Minibinder design against a Crocinitomicaceae PAP2 family phosphatase

The target was a phosphatase PAP2 family protein from Crocinitomicaceae, possibly a single domain of it. Its site combined a largely hydrophobic helical surface with a polar, charged region bordered by loops.

Target sequence: MIEWLKEIEQTVLIAINSAHSPFLDWLMWWISNTPIWFPFYIFLFVLVYYKYSLKHAVWFTVFGFAAVGFADFTANYGFKHTFMRYRPSHHLTLGEQLRYYEFKPGELYKGGQYGFISGHATNSFVIAVMFIQQLKSKIKFIVPILLFWALLVSYSRMYLGVHYPSDIIGGALWGSGVAFLFHFIYRKTVLKT

Starting 91-residue minibinder: LEEKLSPEDLIELAKALLEAYFKLEKESKELIPKIYEAAKEGDEEKAKKLAREFFAKRFMFGMLGGDGSDEFYYVFKKYGLDPDEVFEEAK

Computed backbone of the complex, before any changes:
Amino acid sequence: MIEWLKEIEQTVLIAINSAHSPFLDWLMWWISNTPIWFPFYIFLFVLVYYKYSLKHAVWFTVFGFAAVGFADFTANYGFKHTFMRYRPSHHLTLGEQLRYYEFKPGELYKGGQYGFISGHATNSFVIAVMFIQQLKSKIKFIVPILLFWALLVSYSRMYLGVHYPSDIIGGALWGSGVAFLFHFIYRKTVLKT
Amino acid sequence: LEEKLSPEDLIELAKALLEAYFKLEKESKELIPKIYEAAKEGDEEKAKKLAREFFAKRFMFGMLGGDGSDEFYYVFKKYGLDPDEVFEEAK
């Protein structure tokens, strides 16, 4: 990556991580917690069920699980193990400048060793783009709502000091691409359009 | 063919998903030290069997939106393990 781009992204990360409060620490920690979003995903499934049918909602969900599983596997066991780029929290000098969430007394959350690409960003963008493609013609404002949600989850990773902006961008692009591919297959096999 | 989902059906679905999520998370984490011990003992077949089980559980966990990489490397660090060595020996 070009040297001045590295400096910009490090500056952006430090700015986000240092703009903290006790409330934001609590909020960003929970926004990063995948299970808290299960009611949100069930709500989106109900919207697909209501706007289409149970059959289409079930098959859409099968393709959604497949898309997320593929994207998560390739992000974690493909990208992270191929590039082996340390997270900002594991960077020798930058890691000392960042602040981390204390999730247990004496234990700071620093995430895993490798960060490229972000699994949270990948998964949130797969989910967002899958539902956008299914619901954009049926529900007003669904596009900005789901993009904001995916960006919010992604922001929480930089806030917690565990991902560079480039990890997030890589995850967003990969997750979106996987969602386009899997929804395309769903359209050609189930919707036959 | 069932045309409607009741609120009770949606609650049971949510419970099933949460239970699967946490079960897969726990069971896959518990496999990591077992893989490492099998590899260190030179029991390559046991290490490979456990590694295949680990990756299957992590794939299913990922389908539920779980991010195994963050937690995965953190757990290895907590046990003093080198994740790259463990994965190479388990392959």

All structures and binding outcomes here were computational estimates, and none was measured. Initially, the binder's first helix lay against target P35, F38 and V46, and its second against target F65, G69, F73 and Y77. Its third helix reached the basic target residues K80, R87 and R157. Each candidate was made from the current lead, beginning with this design, and mutations always refer to the binder.

The first candidate combined L18V and Y21F in helix 1. Both original residues rested against target P35 and F38, and the tyrosine also met target T34. The predicted takeaway was that binding held steady, so the lead stayed. Valine and phenylalanine kept the same partners, suggesting that neither the longer leucine nor the tyrosine hydroxyl was essential.

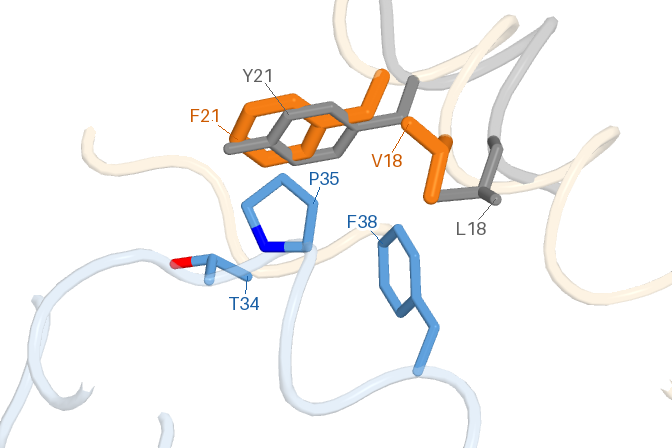
L18V and Y21F beside target T34, P35 and F38, with old side chains gray, new ones orange and target residues blue. Only one of the repeated predictions is pictured each time, with dashes for its possible hydrogen bonds; only those that persist from model to model count as bonds in the text.

Y21Q replaced the same tyrosine, while D70Q removed a helix 3 aspartate that formed salt bridges with target R87 and R157 and a hydrogen bond with target Y109. With this pair, the binder was predicted to grip worse. It could not be placed reliably on the target. Losing the ring, the charge or both could have been responsible.

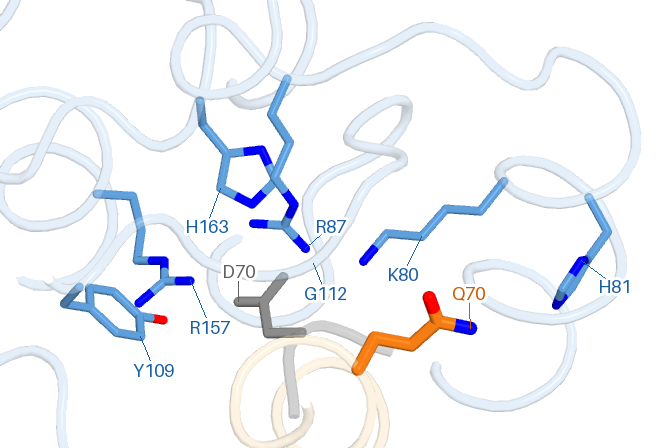
D70Q with nearby target residues, including R87, Y109 and R157.

G62R put arginine in place of a helix 2 glycine that lightly brushed target V68, G69 and D72. Its computed effect was to reduce binding. No dependable bound arrangement emerged, though a plausible reason was a lack of room for so long a side chain.

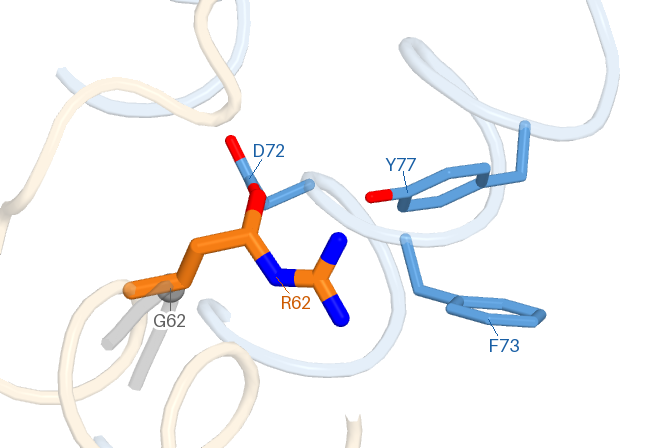
G62R with target D72, F73 and Y77.

S69D changed a helix 3 serine that hydrogen-bonded to target N76 and K80. Following this mutation, predicted binding was greatly enhanced, and the candidate became the current lead. The aspartate formed salt bridges with target K80 and R87, so the gain probably came from offering a basic patch another negative charge. Elsewhere, binder R58 gained a salt bridge with target D72, and binder D84 a hydrogen bond with target H81.

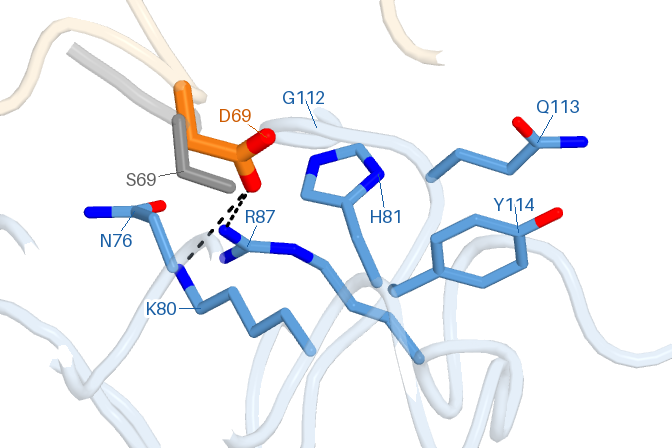
S69D among target residues including N76, K80 and R87.

Next, L64V changed a helix 2 leucine lying against target F65, and G66Q changed a loop glycine that grazed target T34, D72 and N123. In modelled binding, the variant was severely impaired. The valine made a backbone hydrogen bond to target D72, but the glutamine made little contact, and hydrogen bonds from binder G65 to target T34 and binder D67 to target H120 disappeared. Either mutation might have distorted the turn between helices 2 and 3.

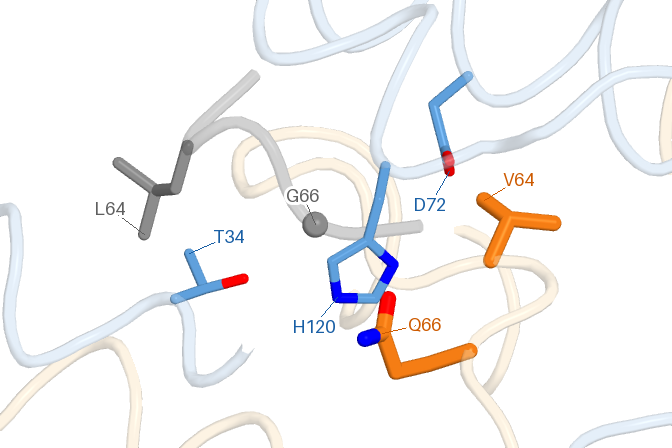
L64V and G66Q near target T34, D72 and H120, with the old binder laid onto the new pose.

Y74H replaced a helix 3 tyrosine that hydrogen-bonded to the backbone of target K110 and G111. The upshot was that predicted binding held steady, and the mutation was not kept. Histidine found no lasting partner on the target, which suggested that those hydrogen bonds contributed little.

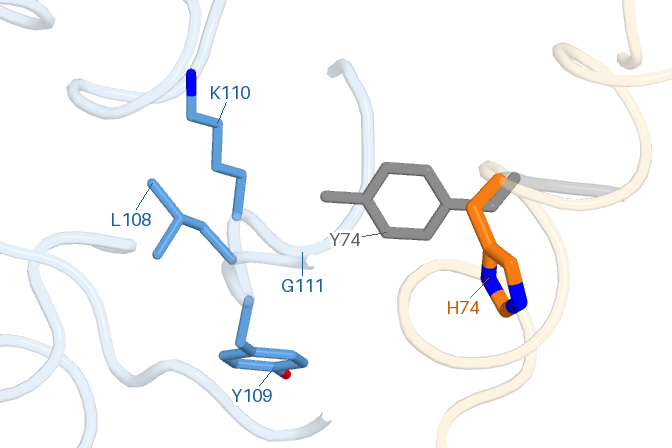
Y74H beside target L108, Y109, K110 and G111.

E3Y altered a glutamate in the N-terminal loop that only skimmed target Y49. With tyrosine there, the binder was expected to grip about as well as the current lead, which stayed in place. The ring merely brushed target Y49 and L54, apparently too loosely to add useful packing.

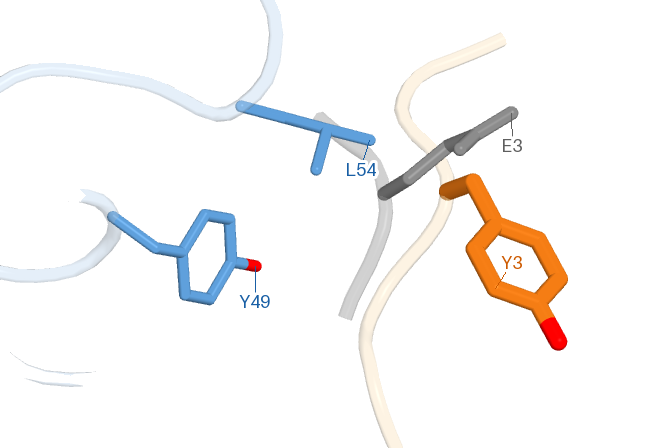
E3Y beside target Y49 and L54.

D84E lengthened a helix 4 aspartate that leaned on target H81 and hydrogen-bonded to it. The mutation essentially left computed binding as it was and was not adopted. Glutamate lost the hydrogen bond but lay against target H81 and Y114, perhaps an even trade.

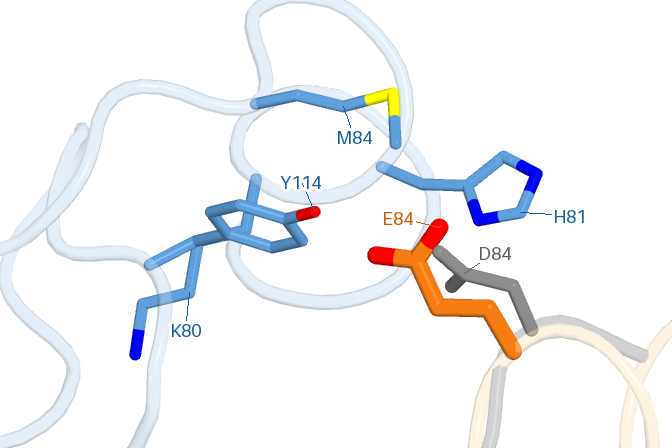
D84E with target K80, H81, M84 and Y114.

Y21T exchanged the helix 1 tyrosine covering target T34, P35 and F38 for threonine. After this mutation, predicted binding was reduced. Threonine reached only target F38, while binder L17 lost contact with that residue and binder L18 with target P35. Since phenylalanine had been tolerated here, a large aromatic ring seemed to be what held this hydrophobic cluster together.

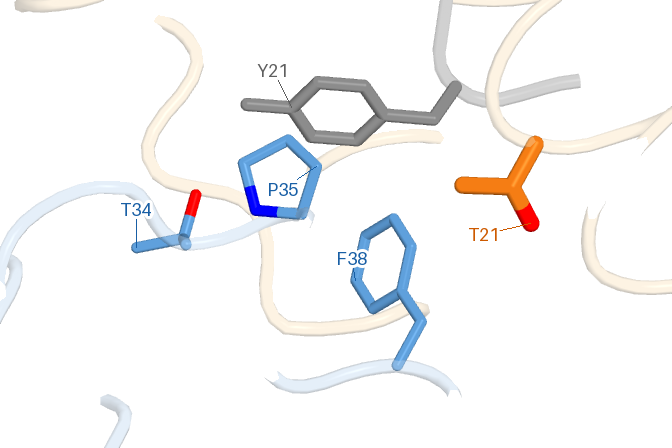
Y21T beside target T34, P35 and F38.

G62R was then tried on the lead carrying S69D, where the glycine still sat at the edge of contact with target V68, G69 and D72. For binding, this variant was predicted to be heavily impaired. Arginine formed a salt bridge with target D72 and met target Y77, but the binder shifted, breaking the salt bridges from its R58 to target D72 and its D69 to target K80. Making room for arginine probably cost more than its new contacts returned.

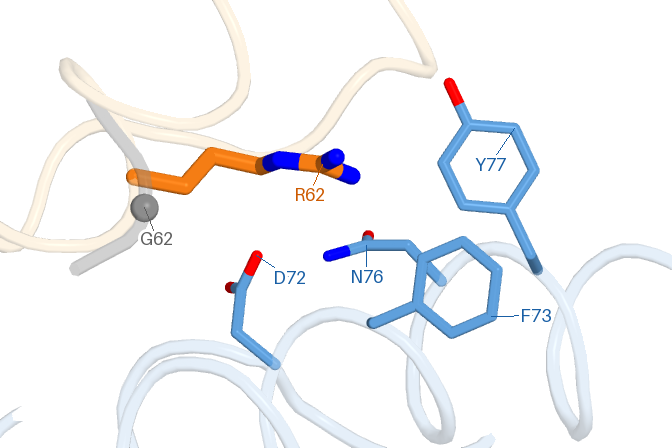
G62R with target D72, F73, N76 and Y77.

R58E reversed the charge of a helix 2 arginine that paired with target D72 and hydrogen-bonded to target N76. It came with D67Q, at a loop aspartate hydrogen-bonded to target H120. The computed takeaway was that binding deteriorated sharply. The glutamate turned to target Y77, and the glutamine rested against target G119 and H120 without the hydrogen bond. Placing an acid near target D72 was a likely cost, although the charge reversal was never tested alone.

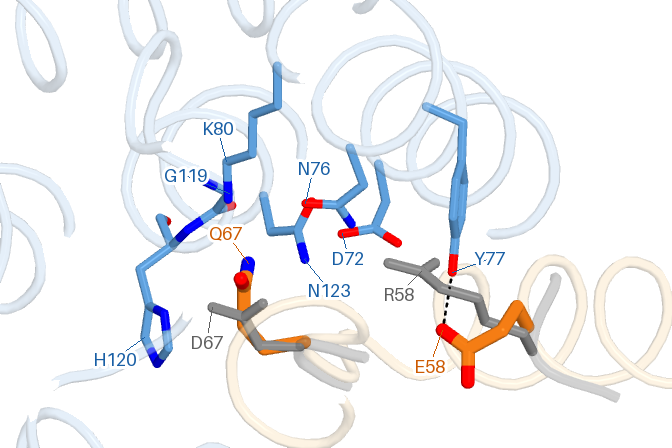
R58E and D67Q among target residues including D72, N76, Y77 and H120.

D67S and D84N neutralized the aspartates that hydrogen-bonded to target H120 and H81, respectively. With both, the binder was predicted to grip about the same, and neither was carried forward. Asparagine preserved the bond to target H81, while serine scarcely reached target H120. Neither position appeared to require a negative charge.

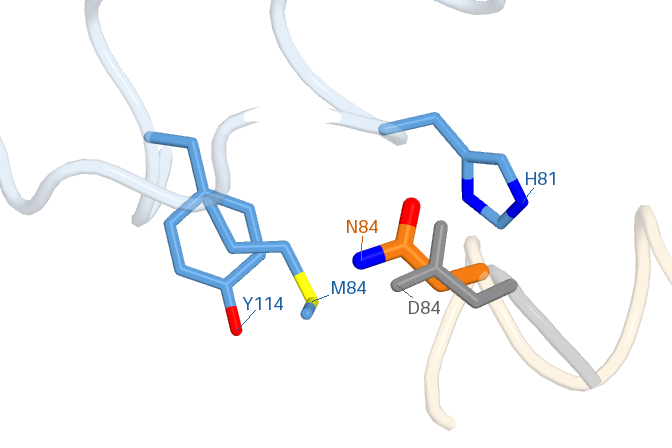
D84N beside target H81, M84 and Y114.

L17E changed a helix 1 leucine nestled against target F38 and I42, and Y73F changed a helix 3 tyrosine lying along target G112 and Q113. Following these mutations, modelled binding was greatly reduced. Glutamate retained only target F38, and the phenylalanine moved to target N76 and Y77. A charge on a hydrophobic surface is usually costly, but the relocated ring could also have contributed.

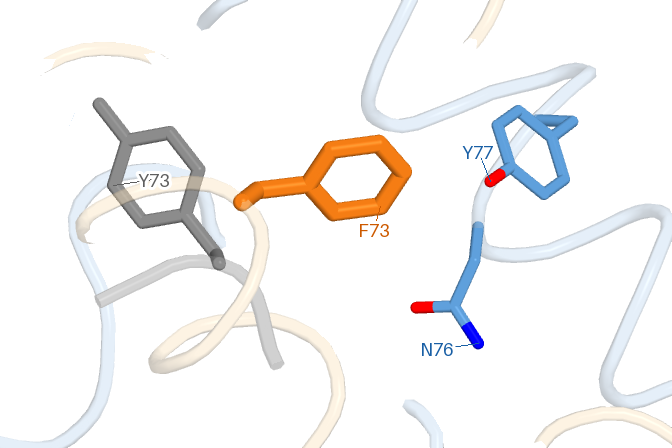
Y73F near target N76 and Y77, with the old binder laid onto the new pose.

K4E reversed the charge of an N-terminal loop lysine that grazed target Y49, and Y36E replaced a helix 1 tyrosine with no lasting target contact. In predicted binding, this variant was strongly impaired. Binder E4 only skimmed target Y49 and L54, and binder E36 found no partner, so their own contacts did not explain the result. Elsewhere, binder F55 left target Y77, binder R58 lost its salt bridge with target D72, and binder D67 lost its hydrogen bond to target H120. An indirect effect on the binder's fold or positioning was possible.

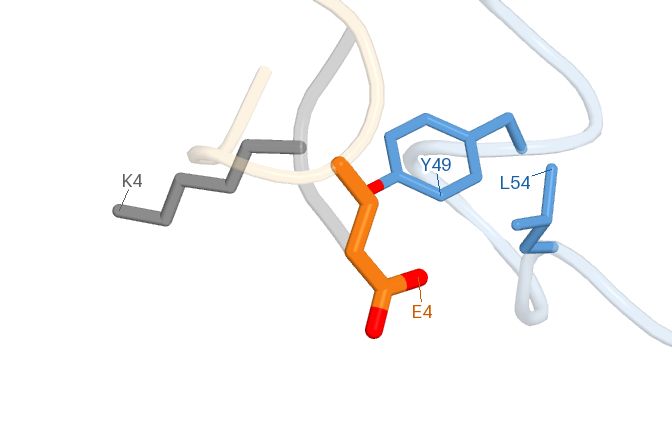
K4E beside target Y49 and L54.

Another candidate paired E3I, at the glutamate skimming target Y49, with Y73M, at the tyrosine against target G112 and Q113. The upshot was that predicted binding deteriorated. Isoleucine remained peripheral, and methionine made no stable contact with the target. Because binder position 3 had already tolerated tyrosine, losing the tyrosine at position 73 was the likelier cause, though this was not isolated.

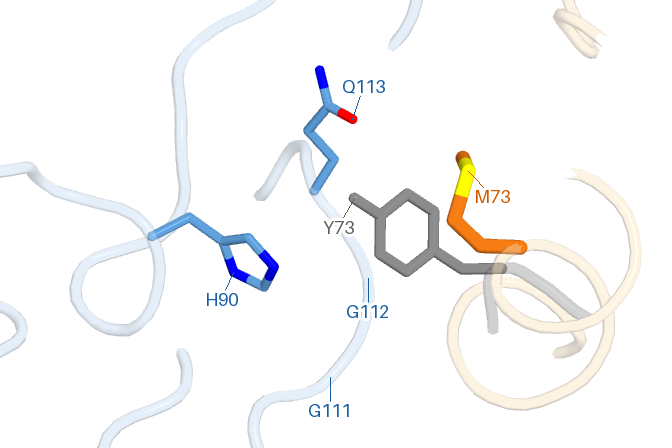
Y73M with target H90, G111, G112 and Q113.

L1Q changed the N-terminal leucine, which had no consistent partner on the target, and G66A added a methyl group to the loop glycine grazing target T34, D72 and N123. With these mutations, the binder was predicted to grip better, and the candidate became the current lead. Neither new residue gained contacts of its own. Nearby, the backbone of binder G65 formed a hydrogen bond to target N123, and binder D67 gained a salt bridge with target K80 despite also approaching the like-charged target D72. Binder L64 lost contact with target F65. Alanine may have steadied the turn where the larger glutamine would not fit, but neither mutation was tested alone.

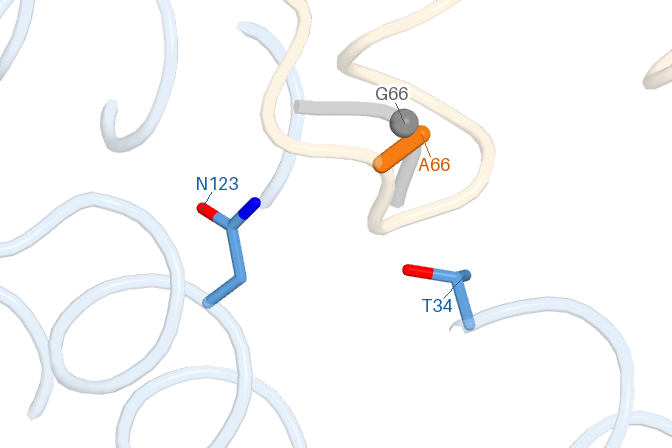
G66A beside target T34 and N123.

F59P and M63L changed two helix 2 residues, a phenylalanine resting on target G69 and F73 and a methionine against target F65 and G69. Their computed effect was to reduce binding greatly. The complex was too uncertain for new contacts to be assigned. Proline both removed an aromatic ring and risked breaking the helix, making it the likelier cause, although the branched leucine could also have fitted poorly.

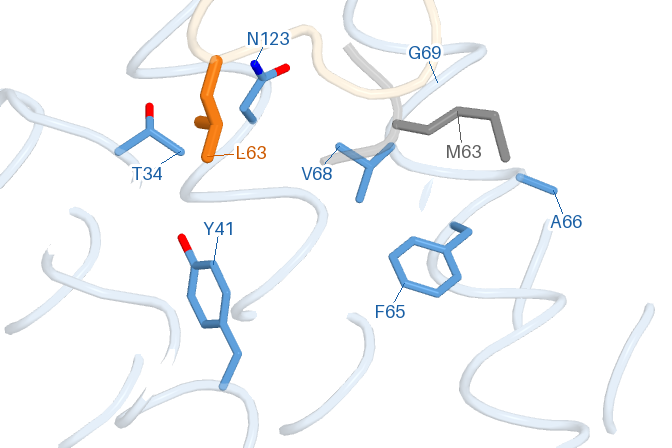
M63L near target residues including F65, A66, V68 and G69, with the variant laid onto the earlier design's pose.

L17I altered the leucine against target F38 and I42, while G62S replaced the glycine brushing target V68, G69 and D72. Following this pair, predicted binding was essentially unaltered, and the current lead stayed. Isoleucine kept both hydrophobic partners, and serine lay against target G69 and D72, hydrogen-bonding to the latter. Binder position 62 apparently had room for a small side chain, though not for arginine.

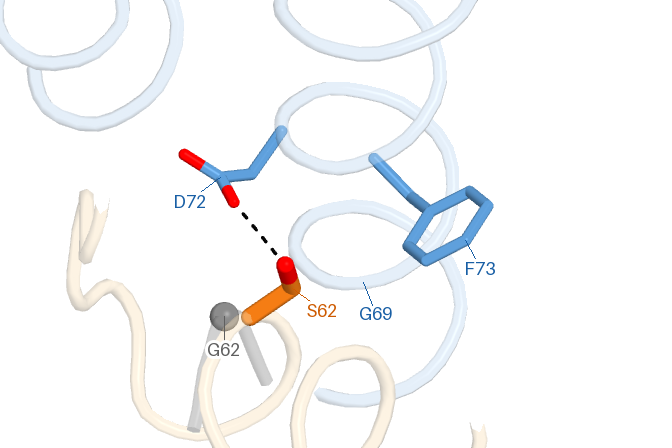
G62S with target G69, D72 and F73.

The best design overall carried L1Q, G66A and S69D. It was predicted to bind far better than the starting design, and its interface was modelled with confidence.

Final sequence: QEEKLSPEDLIELAKALLEAYFKLEKESKELIPKIYEAAKEGDEEKAKKLAREFFAKRFMFGMLGADGDDEFYYVFKKYGLDPDEVFEEAK

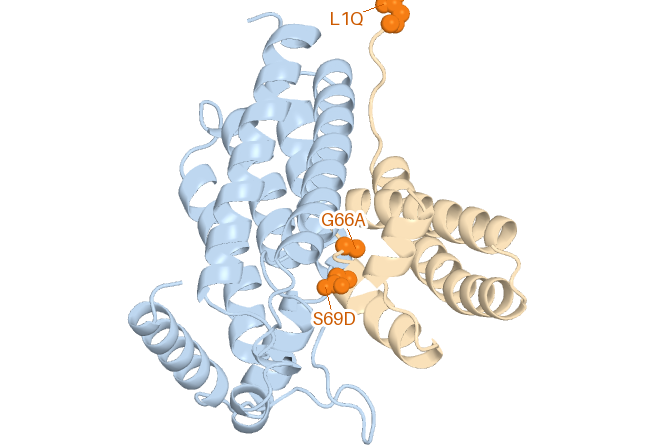
The whole final complex, with the target pale blue, the binder pale orange and the side chains that differ from the start as orange spheres.

Taken together, the predictions favored a binder that matched the target's charges while covering its hydrophobic helices. The clearest preference was for aspartate at binder position 69, facing target K80 and R87, next to the aspartate at 70 that paired with target R87 and R157. Arginine at binder position 58 complemented target D72. On the hydrophobic side, the predictions favored an aromatic ring at binder position 21 and aliphatic side chains at 17 and 18, covering target P35, F38 and I42. They also supported keeping binder F59 and M63 against target F65, G69 and F73, and binder Y73 along target G112 and Q113. The evidence for these three, as for positions 17, 18, 58 and 70, came only from paired mutations.

Small residues were favored near the turn between helices 2 and 3, with glycine or serine at binder position 62 and alanine at 66. Binder positions 3, 74 and 84 tolerated some change without predicted benefit. The predictions argued against long side chains at 62 or 66, a small polar residue at 21, acids at 17 or 58, and proline within helix 2, and they favored caution even with residues that made little or no contact with the target.